Student: The target is an NAD-dependent epimerase from Actinomycetes, with this sequence: MFVVATPARAIDGKKLIDAVPSLARIARENGVRLSFVGGAASLLVAEGGPRLFDTPEFPAEYKDEAGSHAGVLGLLREQPEGLDWFYVSPAAEFGAWTPGERRGEFRIGGDVLVTDENGKSHIGGDDFAIAYVDEIEQPKHRRARFTVAY

The starting nanobody is: EVQLVESGGGLVQAGGSLRLSCAASGFTGSAFYSGWYRQAPGKQRVVVASIYVGVRITYSNSVKGRFTISRDNAKNTVYLQMNSLKPEDTAVYYCAKRAWGSGFLGLGGYDYWGQGTQVTVSS

The two are predicted to dock like this:
Amino acid sequence: MFVVATPARAIDGKKLIDAVPSLARIARENGVRLSFVGGAASLLVAEGGPRLFDTPEFPAEYKDEAGSHAGVLGLLREQPEGLDWFYVSPAAEFGAWTPGERRGEFRIGGDVLVTDENGKSHIGGDDFAIAYVDEIEQPKHRRARFTVAY
Amino acid sequence: EVQLVESGGGLVQAGGSLRLSCAASGFTGSAFYSGWYRQAPGKQRVVVASIYVGVRITYSNSVKGRFTISRDNAKNTVYLQMNSLKPEDTAVYYCAKRAWGSGFLGLGGYDYWGQGTQVTVSS
Repeated sequence: MFVVATPARAIDGKKLIDAVPSLARIARENGVRLSFVGGAASLLVAEGGPRLFDTPEFPAEYKDEAGSHAGVLGLLREQPEGLDWFYVSPAAEFGAWTPGERRGEFRIGGDVLVTDENGKSHIGGDDFAIAYVDEIEQPKHRRARFTVAY
Repeated sequence: EVQLVESGGGLVQAGGSLRLSCAASGFTGSAFYSGWYRQAPGKQRVVVASIYVGVRITYSNSVKGRFTISRDNAKNTVYLQMNSLKPEDTAVYYCAKRAWGSGFLGLGGYDYWGQGTQVTVSS
């Protein structure tokens, strides 16, 4: 199992998206499952779109990072059937200043943003990690992106 | 400093209308979440309407079809148009906004709340 949880932005002029073809080839050739800690910005705000990334509200300072994460998903979707991959998007609210929260339960969605009864999309870091490990231990998503939220 | 100020509350007869405004100052950029909440005497504060990233709008069942949330990004203001008002709508109305954060993988931010505006609906 290859687990990729690196930033998508350039580090020493090398972007994660540039490594995706090589990672995919190596994983396919060795029969190894490939997975990514993905971004939320490629999630659709509602059925039929748009993506969070494509909304006028999306801040310019995050576009490079969010665009790179969306690009990784695009490249994974182009990979041949012989590669088993998954990509886990957090909820829209997830990050360093979101307090770690562990409820032990969450909802799983596909390509559409998951929101609660207040219209908010949130997941705690501990529960995101649990969702990721659950997928590793009992695979339910093959060649797919899924999202997790409360 | 970020400040949210609600206005447009008051006394209105049942069946009437009010338009609430929530003006933000010191708030850099656009909020990815704007919401209206209300708190009746002796009750918990509950959500009434919300708008997420400008496109996903949600209403509580008690106000659906009567209330409309909207925004004016140029004025950094969010509105709640309240029609067909009922005595049960009597409450202090609060706006909340959540700004974009610099979260590593997420879009989260910090919640801001206004001081509230009283709406009283007489029969």

Tutor: Every structure and outcome here is a prediction from a modelled interface, and none is measured.

Student: Numbering sequentially along each chain, the first round changes the binder's CDR3: S to D at position 102 and G to D at position 106. What happens?

Tutor: The pair underperforms the start in silico. Originally, both residues hydrogen-bond through their backbones, S102 to target Y62 and G106 to target F94. The variant has no reliable pose, so I can only infer that charged side chains fit poorly where the loop lies so close.

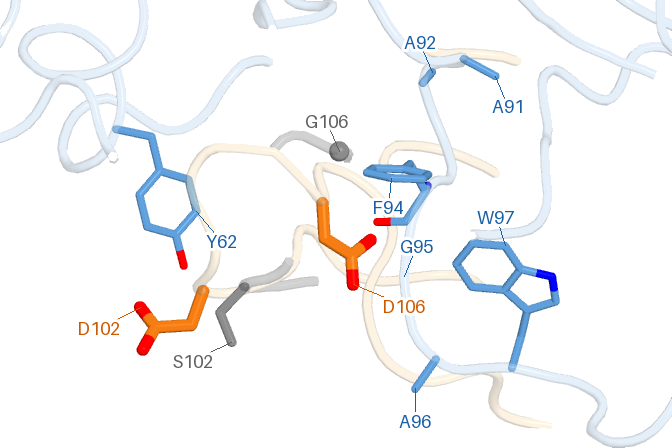
Positions 102 (S to D) and 106 (G to D) appear near target Y62 and F94, with old side chains gray, new ones orange and target residues blue. Dashes in these pictures mark polar contacts in a single prediction; the discussion ignores those that don't recur across predictions.

Student: What about R to K at position 56 with S to G at position 102?

Tutor: This also underperforms in silico. R56, in CDR2, hydrogen-bonds to target T115 and the backbones of V45 and L113. Lysine keeps the charge but probably cannot reproduce that network. Its placement is uncertain, though, and the glycine may contribute.

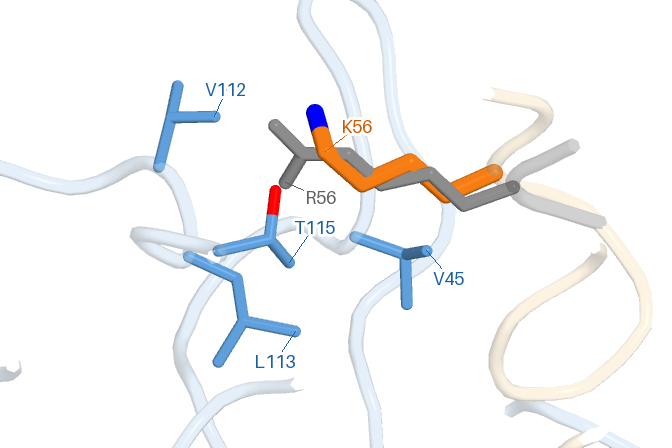
R to K at position 56 is shown beside target V45, L113 and T115.

Student: And R to Y at position 98, S to Y at position 102 and G to V at position 103?

Tutor: In silico it roughly ties with the start, which remains the current lead. Y102 packs against target Y62, E65 and A66, and V103 reaches target W97. However, R98's salt bridge to target E93 disappears, along with backbone hydrogen bonds to Y62. The gains and losses may cancel.

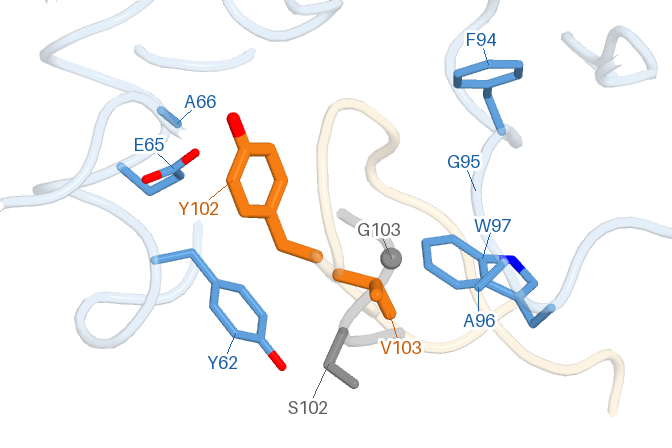
Target Y62, E65, A66 and W97 accompany S to Y at position 102 and G to V at position 103.

Student: How does V to F at position 55 fare?

Tutor: It underperforms by a wide margin in silico. This CDR2 valine rests against target V45, whereas the variant cannot be placed confidently. An aromatic ring may be too bulky there.

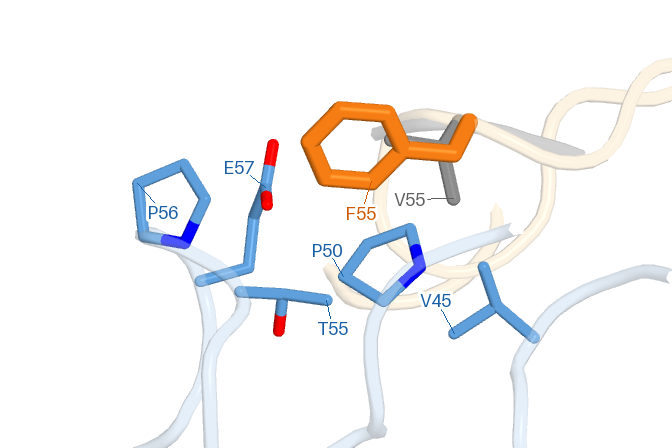
V to F at position 55 is drawn with target V45 and P50.

Student: Next come Y to I at position 52 and R to K at position 56.

Tutor: Together they heavily underperform the current lead in silico. Y52, also in CDR2, lies against target A92, L113 and S121. No dependable pose emerges, but replacing both the ring and arginine's hydrogen-bonding group plausibly removes neighboring supports.

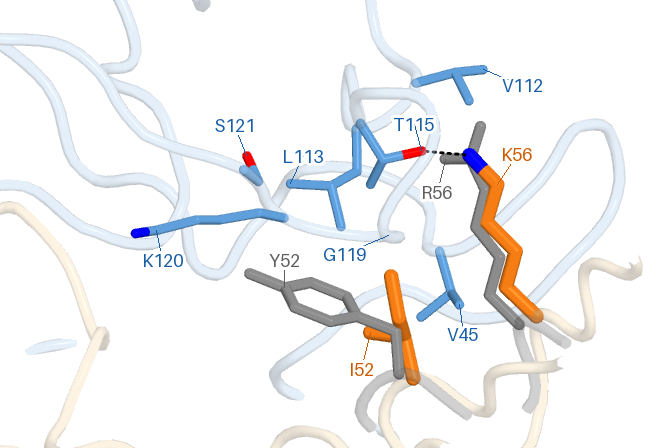
Y to I at position 52 and R to K at position 56 appear with target V45, L113, T115 and S121.

Student: What of Y to V at position 52 with G to A at position 101?

Tutor: Again the variant greatly underperforms in silico, and its pose is unresolved. Valine probably cannot span the surface tyrosine covers. G101's backbone hydrogen-bonds to target Y62, which an added methyl might disturb, but this round cannot separate the effects.

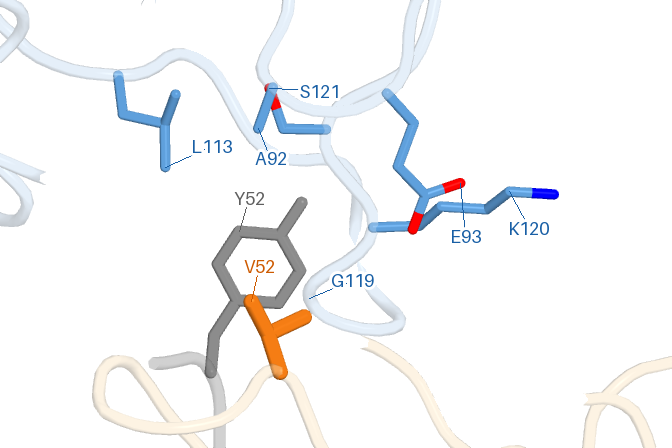
Y to V at position 52 is shown among target A92, L113 and S121.

Student: Suppose the changes are Y to S at position 52 and T to L at position 58.

Tutor: In silico, that combination underperforms severely. Binder T58 only grazes target G119, so I suspect the missing tyrosine ring more, though there is no trustworthy new pose to check.

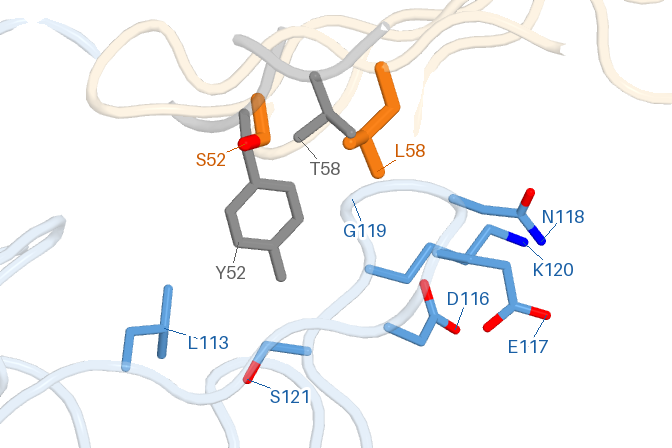
Y to S at position 52 and T to L at position 58 appear near target L113, G119 and S121.

Student: Another round combines Y to Q at position 52, G to N at position 54 and R to F at position 56.

Tutor: It underperforms sharply in silico, leaving the start as the current lead. Binder G54 scarcely meets target E57, and the new contacts are uncertain. Glutamine lacks tyrosine's flat face and phenylalanine lacks arginine's hydrogen-bond donors, so either could be responsible.

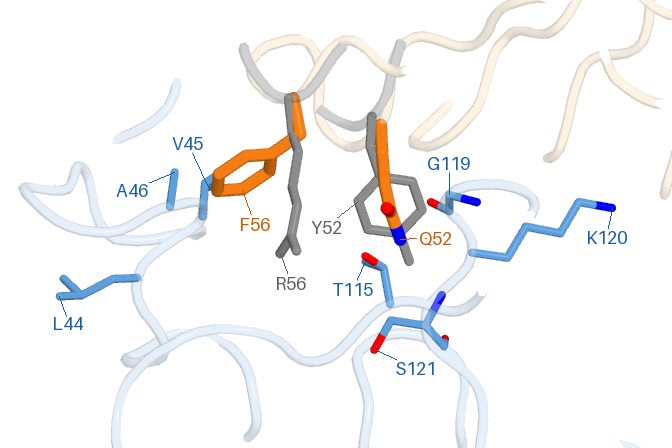
Y to Q at position 52 and R to F at position 56 are overlaid on the earlier pose, near target V45, T115 and S121.

Student: What does D to E at position 111 do?

Tutor: It outperforms the start in silico and becomes the current lead. In CDR3, D111 hardly reaches target K120, while E111 forms a salt bridge with it. The extra methylene probably brings the same charge within range. Elsewhere, binder Y37 gains a hydrogen bond to K120, and binder Y33 loses one to target N118.

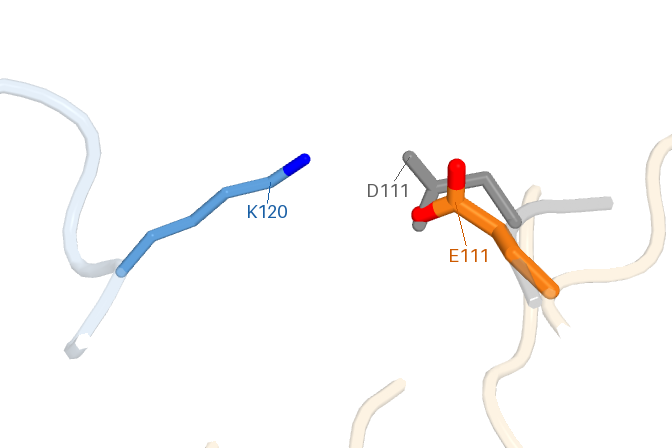
D to E at position 111 is shown with target K120.

Student: With E111 carried forward, what about Y to V at position 52 alone?

Tutor: That strongly underperforms in silico. In the current lead, Y52 contacts target A92, L113, K120 and S121, and hydrogen-bonds to E93 and the S121 backbone. The variant has no convincing pose. With the change isolated, it seems a short hydrophobic side chain cannot replace the ring and hydroxyl.

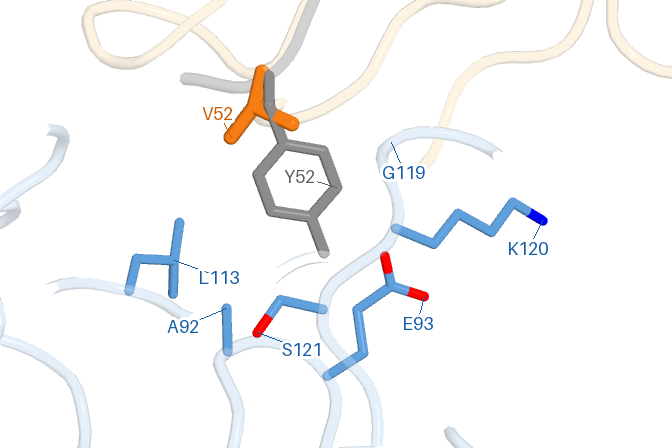
Y to V at position 52 is superimposed on the earlier pose, beside target E93, L113 and S121.

Student: And V to L at position 53?

Tutor: Leucine underperforms valine in silico. V53 touches target V45 and L52, while L53 keeps only V45. Binder Y52 also loses its hydrogen bond to target E93. The longer side chain may nudge CDR2 out of its fit.

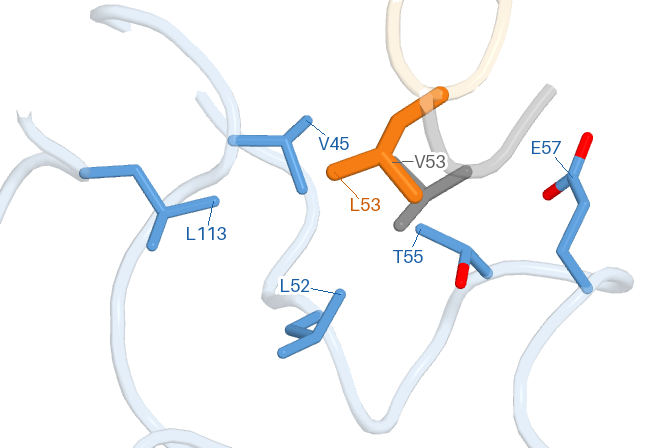
Target V45 and L52 are drawn around V to L at position 53.

Student: Now take V to A at position 53, S to P at position 102 and F to G at position 104.

Tutor: This set outperforms by a large margin in silico, and all three join the current lead. A53 keeps target V45 and trades target L52 for T55. S102 only brushes target Y62, whereas P102 packs against target W97. G104 gives up phenylalanine's contacts with target P7, E65 and H69. Proline might steady CDR3 while glycine eases a turn, but the contacts do not explain so large a gain, and no single change can take credit.

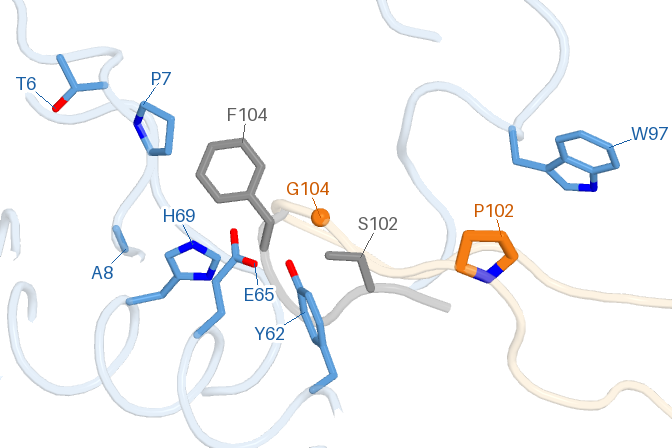
S to P at position 102 and F to G at position 104 appear with target P7, Y62, H69 and W97.

Student: In CDR1, what follows from A to Y at position 31, F to L at position 32 and Y to N at position 33?

Tutor: The trio underperforms the current lead in silico. A31's faint contact with target E57 gives way to nothing steady, and L32 only skims the surface where F32 packs against target E57 and E93. N33 loses tyrosine's hydrogen bond to the target N118 backbone and its packing along N118, G119 and K120. Losing that aromatic coverage may be the cost.

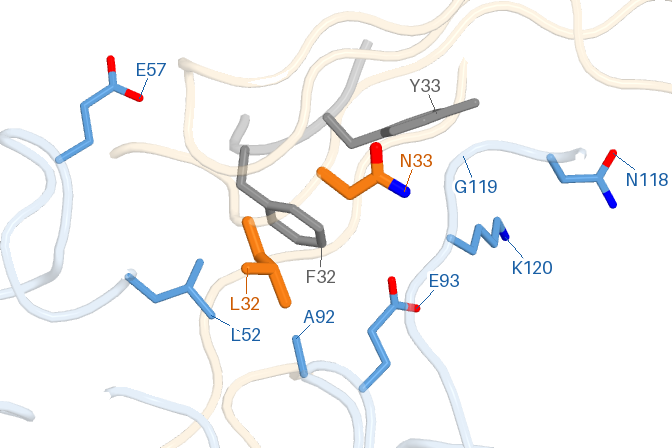
F to L at position 32 and Y to N at position 33 are shown near target E57, E93, N118 and K120.

Student: How about Y to Q at position 52 by itself?

Tutor: It markedly underperforms in silico, falling far behind. Y52 packs against target L113, while Q52 makes only glancing contacts there and nearby. Binder Y33, W100 and L107 lose contacts too, suggesting that the ring helps seat the other loops.

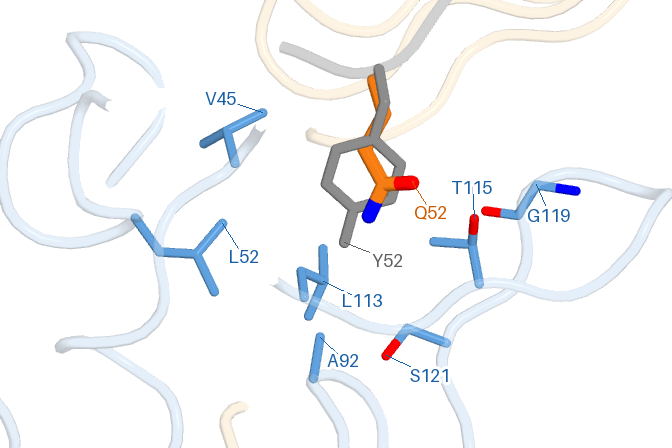
Y to Q at position 52 appears among target V45, L113, T115 and S121.

Student: What happens with F to L at position 32 and L to F at position 107?

Tutor: In silico the pair outperforms the current lead, and both are kept. L107, in CDR3, contacts target F58, P59 and Y62. F107 drops P59 but adds target A40, A41, L52 and A66, keeping a backbone hydrogen bond to A92 while losing that to F94. Binder L32 retains target E93 but not E57, and binder Y52 regains its hydrogen bond to E93. The larger ring plausibly fills a hydrophobic pocket better, although neither change is tested alone.

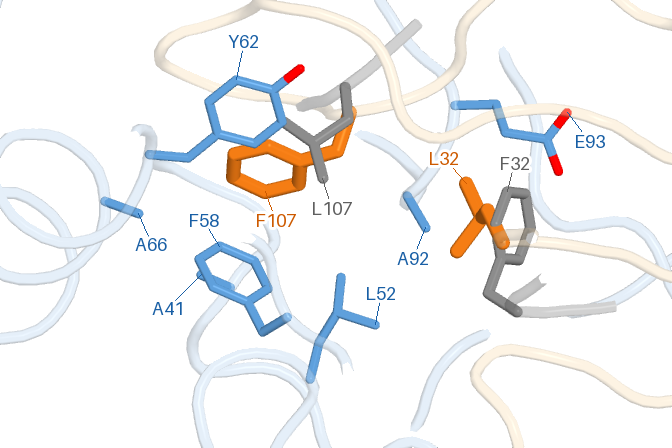
F to L at position 32 and L to F at position 107 are drawn with target A41, F58, Y62 and E93.

Student: Which design ranks highest overall?

Tutor: That one, which far outperforms the start in silico. It carries L32, A53, P102, G104, F107 and E111: EVQLVESGGGLVQAGGSLRLSCAASGFTGSALYSGWYRQAPGKQRVVVASIYAGVRITYSNSVKGRFTISRDNAKNTVYLQMNSLKPEDTAVYYCAKRAWGPGGLGFGGYEYWGQGTQVTVSS

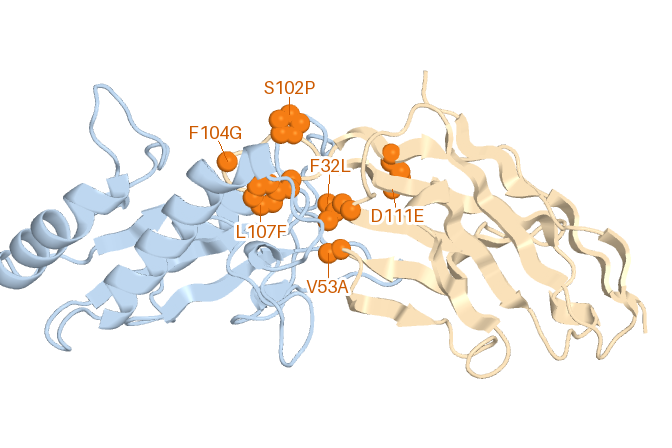
The whole final complex shows the target in pale blue, the binder in pale orange and side chains differing from the start as orange spheres.

Student: So what does this target want from a binder?

Tutor: The predictions favor tyrosine at binder position 52, lying against target L113 and hydrogen-bonding to E93 and S121, with arginine at position 56 bonding to target V45, L113 and T115. Aromatic binder residues W100 and F107 cover the hydrophobic region around target L52 and F58, while binder Y33 meets the target's N118 loop. Charges pair up as well: binder R71 with target E57, binder R98 with target E93, and binder E111 with target K120. Alanine at position 53, proline at 102 and glycine at 104 are favored as a set.

The predictions disfavor every tested replacement of Y52, and extra bulk such as leucine at position 53 or phenylalanine at 55. On the less direct evidence of combined changes, they also argue against replacing R56 or Y33, or putting aspartates at positions 102 and 106.